# Mutations in a minibinder against a Pseudomonas ABC system middle component

The binder covers a surface formed by helices and neighbouring strands and loops on the middle component of a three-component ABC system from Pseudomonas. Hydrophobic side chains lie there among charged and polar ones, and the 66-residue minibinder meets them mainly with its first and third helices. All structures here are computer models, and every effect on binding is predicted from their interfaces rather than measured.

Target sequence: MEGGDVRGLSEGEIVYNSPLGAFLLWTFARKYCMFSKSDSVPFELLFIVLPLLYHGETRKVISSTQSGSGLRIFSAKLSKSPAPTFVIQDRVLGFRGLSLRCISTSIGMNLIQLLPQEGMVRILNVDDSSAPTEFVNDLIKASEKLGRWFAEVDIQEITKLLRILL

Starting binder: MKKSKRFAKFILETFKDMGLSPEEIKNFFKENPKFSKPVIPFLKENFDEFDDEEDVEKMKKVIDEL

Computed backbone of the complex, before any changes:
Amino acid sequence: MEGGDVRGLSEGEIVYNSPLGAFLLWTFARKYCMFSKSDSVPFELLFIVLPLLYHGETRKVISSTQSGSGLRIFSAKLSKSPAPTFVIQDRVLGFRGLSLRCISTSIGMNLIQLLPQEGMVRILNVDDSSAPTEFVNDLIKASEKLGRWFAEVDIQEITKLLRILL
Amino acid sequence: MKKSKRFAKFILETFKDMGLSPEEIKNFFKENPKFSKPVIPFLKENFDEFDDEEDVEKMKKVIDEL
Repeated sequence: MEGGDVRGLSEGEIVYNSPLGAFLLWTFARKYCMFSKSDSVPFELLFIVLPLLYHGETRKVISSTQSGSGLRIFSAKLSKSPAPTFVIQDRVLGFRGLSLRCISTSIGMNLIQLLPQEGMVRILNVDDSSAPTEFVNDLIKASEKLGRWFAEVDIQEITKLLRILL
Repeated sequence: MKKSKRFAKFILETFKDMGLSPEEIKNFFKENPKFSKPVIPFLKENFDEFDDEEDVEKMKKVIDEL
């Protein structure tokens, strides 16, 4: 049982924390909308975010990649890492349940709204007065980078670069 | 293909990938009313667009019992 140490939340605590995941999805969506100059995100993209953020090696690559570098540079750095080529796909599939729970939580928290007819999610305006820990702040920064990078390309190119099937 | 059809298919496939029983899906809908309110009518409008009739019949039964 790992938790409560001075370094913040364990990975187990992250996986079970739906409000954290919900907030990270909103953070991703907000930056996506900012850089795509729209108010909505393709629904399927929300299923890619947490699998990347909740993997330590992937998060290290996100952190070491400048926000202006773009998805193509990020994906190229991932393909050079020692991780297996199918790790991202396996995590996307394995995280389907958590991702859906976090999406549902974000809707319940009024962070996002579903637009089923359009296949999109719209961000909502929220006031956030939370004071995150250093670890949570690092997750927020990584989520923001993903939002910016995904906004530069369409979903077909995202899935191609990351070698995933949605 | 319509974006709406893609959304409905993705939702059904997600529930299938989670391996949930009909009762577990029913509980998910009950526990998440802001998600369920727009999603349930949308699924009902798009059932005819799916290849896997077993998944569709499972979801229809869940929705009928809500």

Each candidate is made from the best design so far and compared with it. Mutations always refer to the binder.

## F15Y

The first candidate carries F15Y, in helix 1, and is predicted to bind far worse. Both rings lie against the target's L100, so the contacts do not explain the loss. The added hydroxyl may be poorly accommodated in this hydrophobic spot. F15 stays.

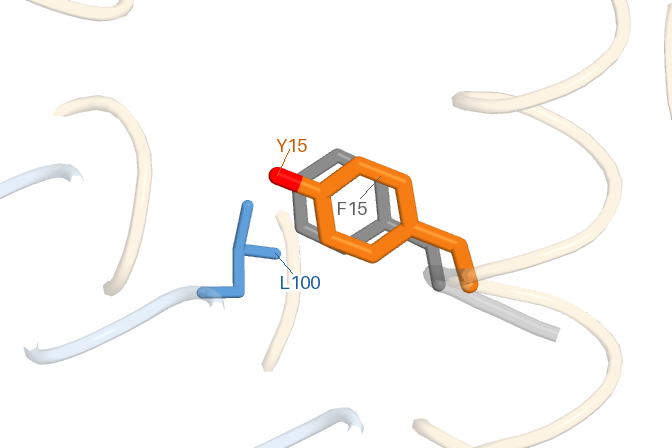
Close-up of F15Y beside target L100, with the old side chain gray, the new one orange and target residues blue. Each close-up shows one of several predicted models, with close polar atoms joined by dashes; the description keeps to bonds found in a majority of the models.

## F7V

With F7V, also in helix 1, the modelled interaction gets stronger. Valine keeps the phenylalanine's contacts with target F43 and P116, though not G119 in this model. Elsewhere, binder E13 gains a salt bridge to target R96, while binder M18 and F28 reach target R101 and S104, respectively. The smaller side chain may let the binder settle more closely. F7V is carried forward.

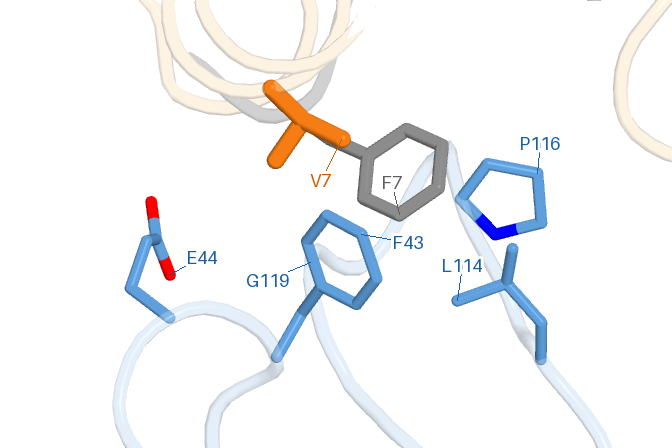
Close-up of F7V with target F43, E44, L114, P116 and G119.

## F35I

F35I, in helix 3, is predicted to be severely damaging. The phenylalanine rests against target L100, S104 and I107, whereas the isoleucine variant cannot be placed reliably on the target, leaving its contacts unknown. A shorter, branched side chain plausibly cannot fill the space of the ring. F35 is kept.

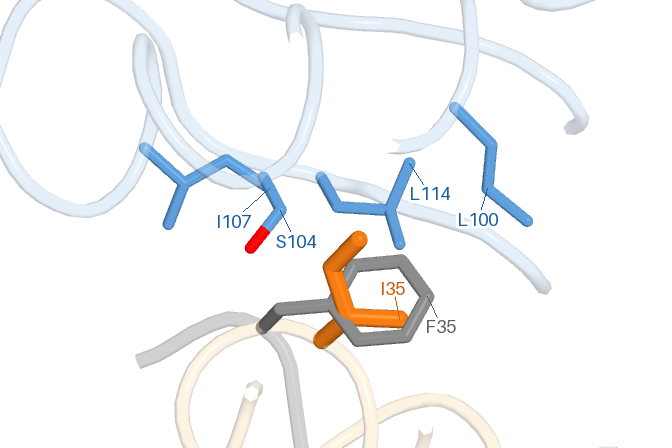
Close-up of F35I with target L100, S104, I107 and L114.

## K3P and E13K

Together, K3P and E13K in helix 1 are predicted to be advantageous. Proline, which suits the start of a helix, sits against target E118, a residue the lysine only grazed. K13 reaches target L166 but replaces the salt bridge to R96 with a nearby like charge, normally a cost. Binder S4 and R6 also gain contacts around target Q117, G119 and E44. Neither mutation can be credited alone, and both enter the best design so far.

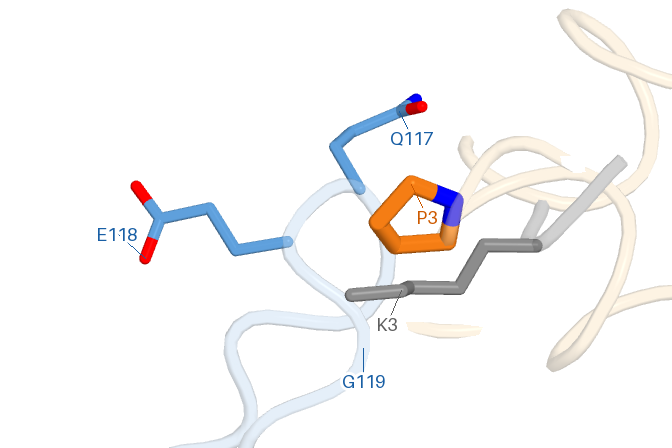
Close-up of K3P with target Q117, E118 and G119.

## I11V, F28E and K58M

Combining I11V in helix 1, F28E in helix 2 and K58M in helix 4 leaves predicted binding about the same. V11 largely withdraws from target F43. E28 only brushes target L100, where the ring lay against both L100 and R101, and position 58 stays off the interface. New hydrogen bonds to target S104 and L166 may offset the lost packing. The set is not adopted.

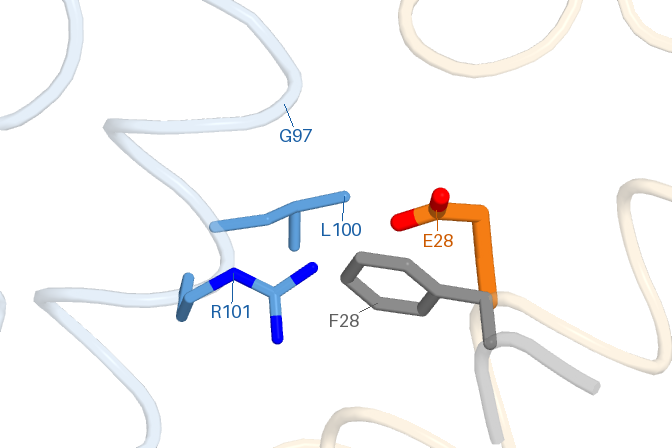
Close-up of F28E with target G97, L100 and R101.

## F10I

F10I, in helix 1, is predicted to be tolerated, with little net change. Isoleucine holds on to target F43 and F47 while giving up E44, R96 and L166. Hydrophobic contact with the two target rings may be what matters most here, although new contacts from binder F28, K34 and F35 could also compensate. F10 remains.

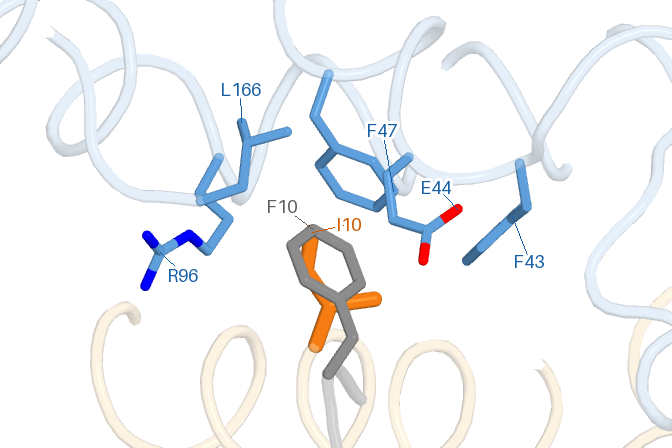
Close-up of F10I with target F43, E44, F47, R96 and L166.

## S4N and F35V

The modelled interaction gets weaker with S4N in helix 1 and F35V in helix 3. N4 still touches target Q117, but the hydrogen bond between their backbones disappears. V35 retains target S104 and no longer reaches L100 or L114. That lost hydrophobic coverage fits the F35I result, although S4N may contribute. Both are discarded.

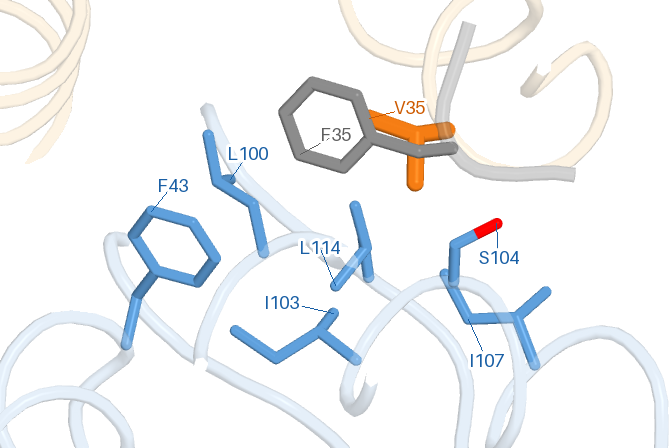
Close-up of F35V with target F43, L100, I103, S104, I107 and L114.

## D17G and N46F

The candidate with D17G in helix 1 and N46F in helix 3 is predicted to bind worse. Glycine removes the salt bridge to target R96 and may loosen the helix. N46 only skims target Q117, and its aromatic replacement finds no lasting partner. Losing the charge pair is a plausible cause, but it is not isolated. Neither mutation is kept.

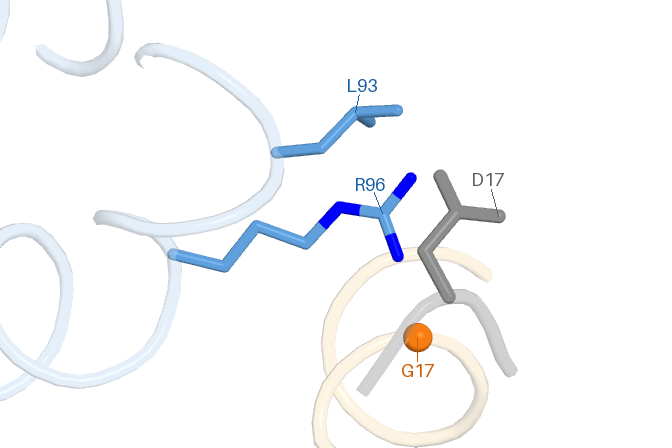
Close-up of D17G with target L93 and R96.

## F28E and E45Q

Pairing F28E in helix 2 with E45Q in helix 3 makes the modelled interaction much weaker. E28 trades the ring's packing against target L100 and R101 for a salt bridge to R101, while Q45 preserves the hydrogen bond to target Q117. An exposed salt bridge may not repay lost packing, but F28E was tolerated in other company, and the contacts do not account for so large a drop. The pair is dropped.

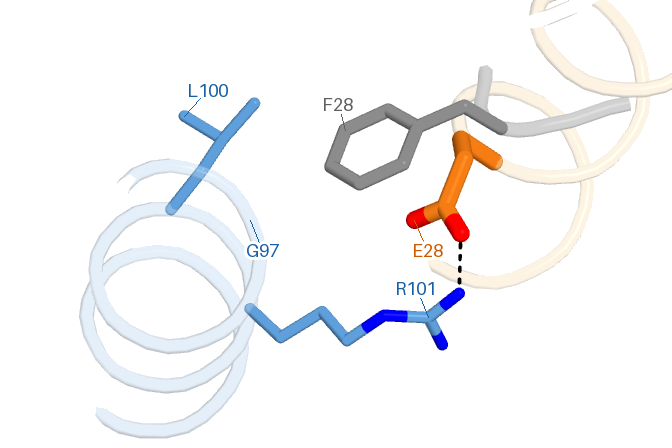
Close-up of F28E with target G97, L100 and R101.

## M18L

M18L, in helix 1, is predicted to be damaging. Leucine still meets target R96 and G97 but misses L100, which binder T14 also loses. Methionine's longer, flexible chain probably follows this helical surface better than a branched one. M18 is retained.

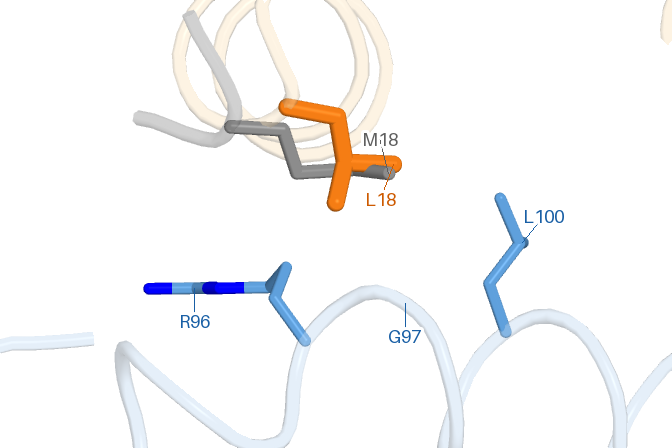
Close-up of M18L with target R96, G97 and L100.

## F35N and F42L

With F35N and F42L, both in helix 3, the binder is predicted to bind far worse. N35 forms a hydrogen bond to target S104 and touches I107, but abandons L100 and L114. L42 keeps target P116 and loses Q117. A small polar group seems a poor substitute for a ring among these leucines, though the two effects cannot be separated. Both phenylalanines stay.

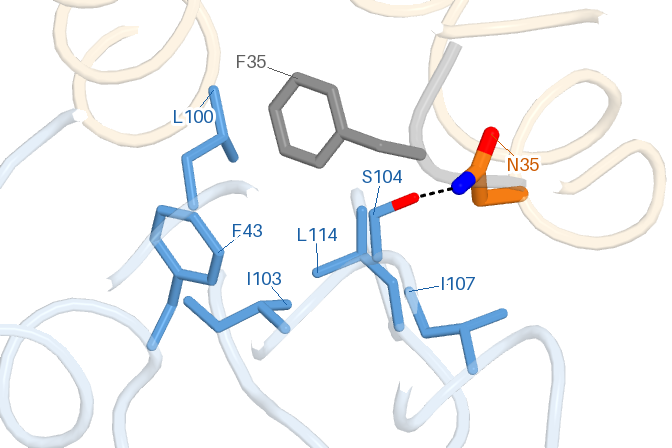
Close-up of F35N with target F43, L100, I103, S104, I107 and L114.

## K13Y

K13Y, in helix 1, weakens the modelled interaction. It removes the like charge beside target R96, but the tyrosine makes no persistent contact, so the lysine's contact with target L166 is lost. Binder M18 also slips from target R96 and L100. The cost may come from these packing losses rather than from tyrosine as such. K13 is kept.

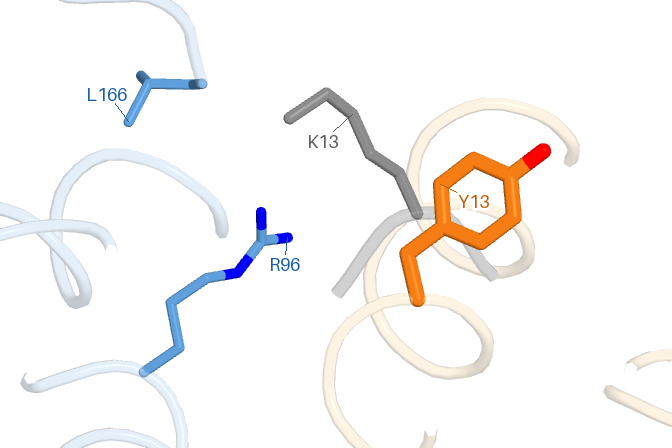
Close-up of K13Y with target R96 and L166.

## T14G, F28E and P38V

The combination of T14G in helix 1, F28E in helix 2 and P38V in helix 3 is predicted to bind better. Threonine lay against target R96 and L100, whereas glycine makes only glancing contact there. It may let the helix approach more closely, since binder K13 and D17 now rest against target R96, and binder M18 against R101. K13 leaves target L166, and its charge no longer crowds R96.

E28 again exchanges ring packing for a salt bridge to target R101. V38 covers target L114 and P116, where proline hardly reached L114, and should also suit a helix better. No mutation is isolated, and all three are carried forward.

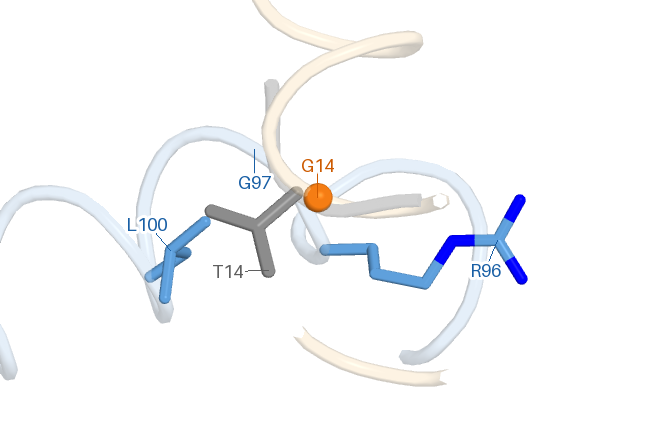
Close-up of T14G with target R96, G97 and L100, the old binder laid onto the new pose.

## F10Y and F15W

F10Y and F15W, in helix 1, are together predicted to be highly damaging. Y10 keeps target F43, E44 and F47 and exchanges L166 for R96. W15 still touches target L100, but binder M18 loses that contact, and binder N32 loses a hydrogen bond to the backbone of target S104. As with F15Y, position 15 may not accept anything larger than phenylalanine, although F10Y could share the blame. Neither is adopted.

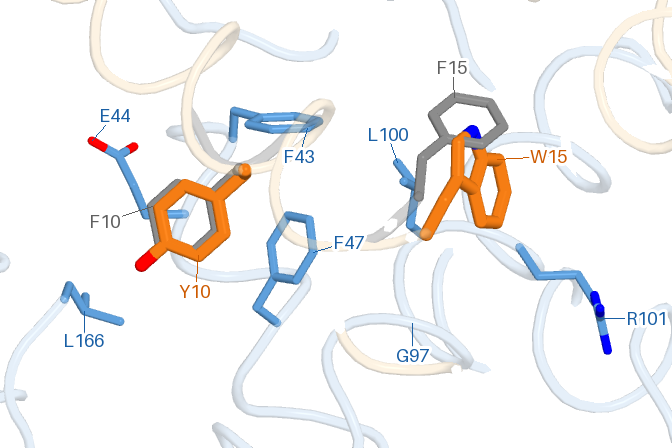
Close-up of F10Y and F15W with target F43, E44, F47, G97, L100, R101 and L166.

## F10V, I11F and K13D

Predicted binding is much worse with F10V, I11F and K13D, all in helix 1. V10 retains only target F43 and F47. F11 extends beyond target F43 to L100 and L114, and D13 adds a salt bridge to target R96. These apparent gains do not explain the outcome. Valine may be too small, or the new ring may crowd the interface. The design stays as it was.

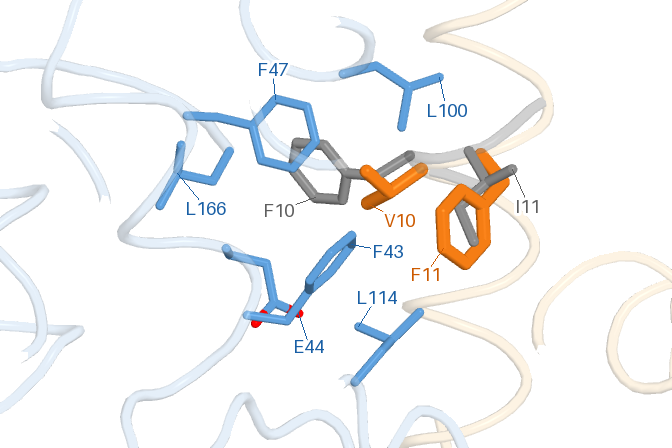
Close-up of F10V and I11F with target F43, E44, F47, L100, L114 and L166.

## E45Q

On its own, E45Q in helix 3 is predicted to be neutral. Glutamate and glutamine both form a hydrogen bond to target Q117, which suggests that the charge is dispensable in this design. E45 remains.

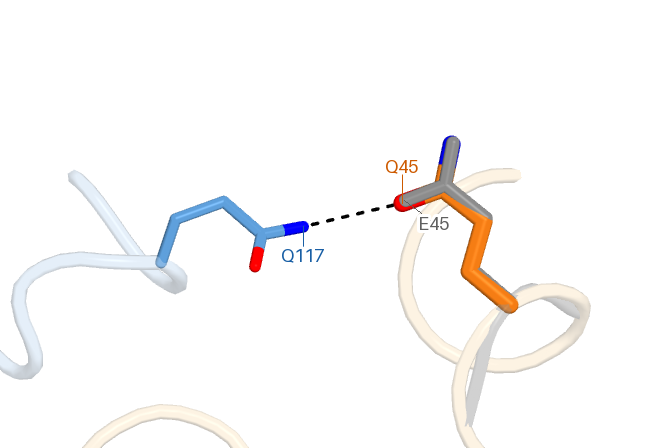
Close-up of E45Q with target Q117.

## K13Y with G14, E28 and V38 present

Introduced into the current design, K13Y in helix 1 leaves the modelled interaction essentially unchanged. Tyrosine lies against target R96 just as lysine does. Unlike in the earlier test, the lysine has no contact with target L166 to lose, which may explain the different result. The mutation is not carried forward.

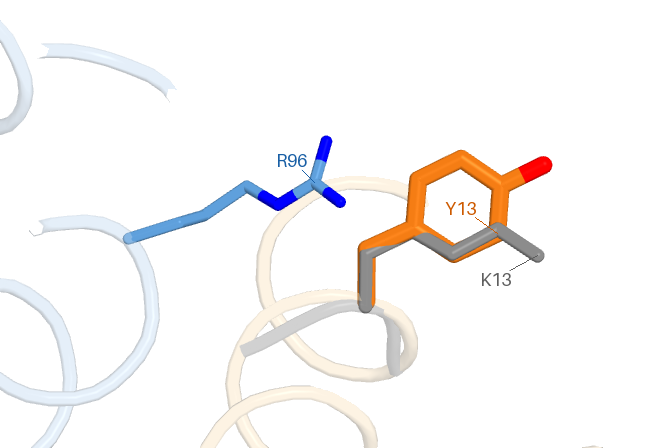
Close-up of K13Y with target R96.

## The resulting design

The best design overall carries K3P, F7V, E13K, T14G, F28E and P38V. It is predicted to bind far better than the starting binder, and its interface is modelled with confidence.

Final binder: MKPSKRVAKFILKGFKDMGLSPEEIKNEFKENPKFSKVVIPFLKENFDEFDDEEDVEKMKKVIDEL

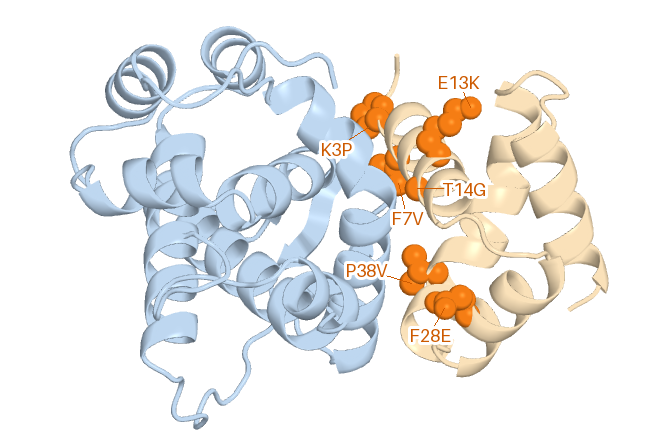
The whole final complex, with the target pale blue, the binder pale orange and the side chains that differ from the start as orange spheres.

## What this target wants from a binder

The predictions favor hydrophobic side chains of well-matched size. On the binder, they favor phenylalanine at 15 and methionine at 18 against target L100, and phenylalanine at 35 beside target S104 and I107. Near target F43, valine is preferred to phenylalanine at binder position 7, while position 10 accepts phenylalanine or isoleucine. Binder V38 and F42 cover the region around target P116, though neither was tested alone.

Around this core, the favored design pairs binder R6, D17 and E28 with target E44, R96 and R101, respectively. E28 appears in an improvement only alongside G14 and V38. Binder position 45 accepts glutamate or glutamine, and the preference at 13 depends on its surroundings.

The predictions argue against enlarging the ring at binder position 15, placing smaller branched or polar residues at 35, and swapping M18 for leucine. They also caution against relying on an added salt bridge where hydrophobic fit is disturbed.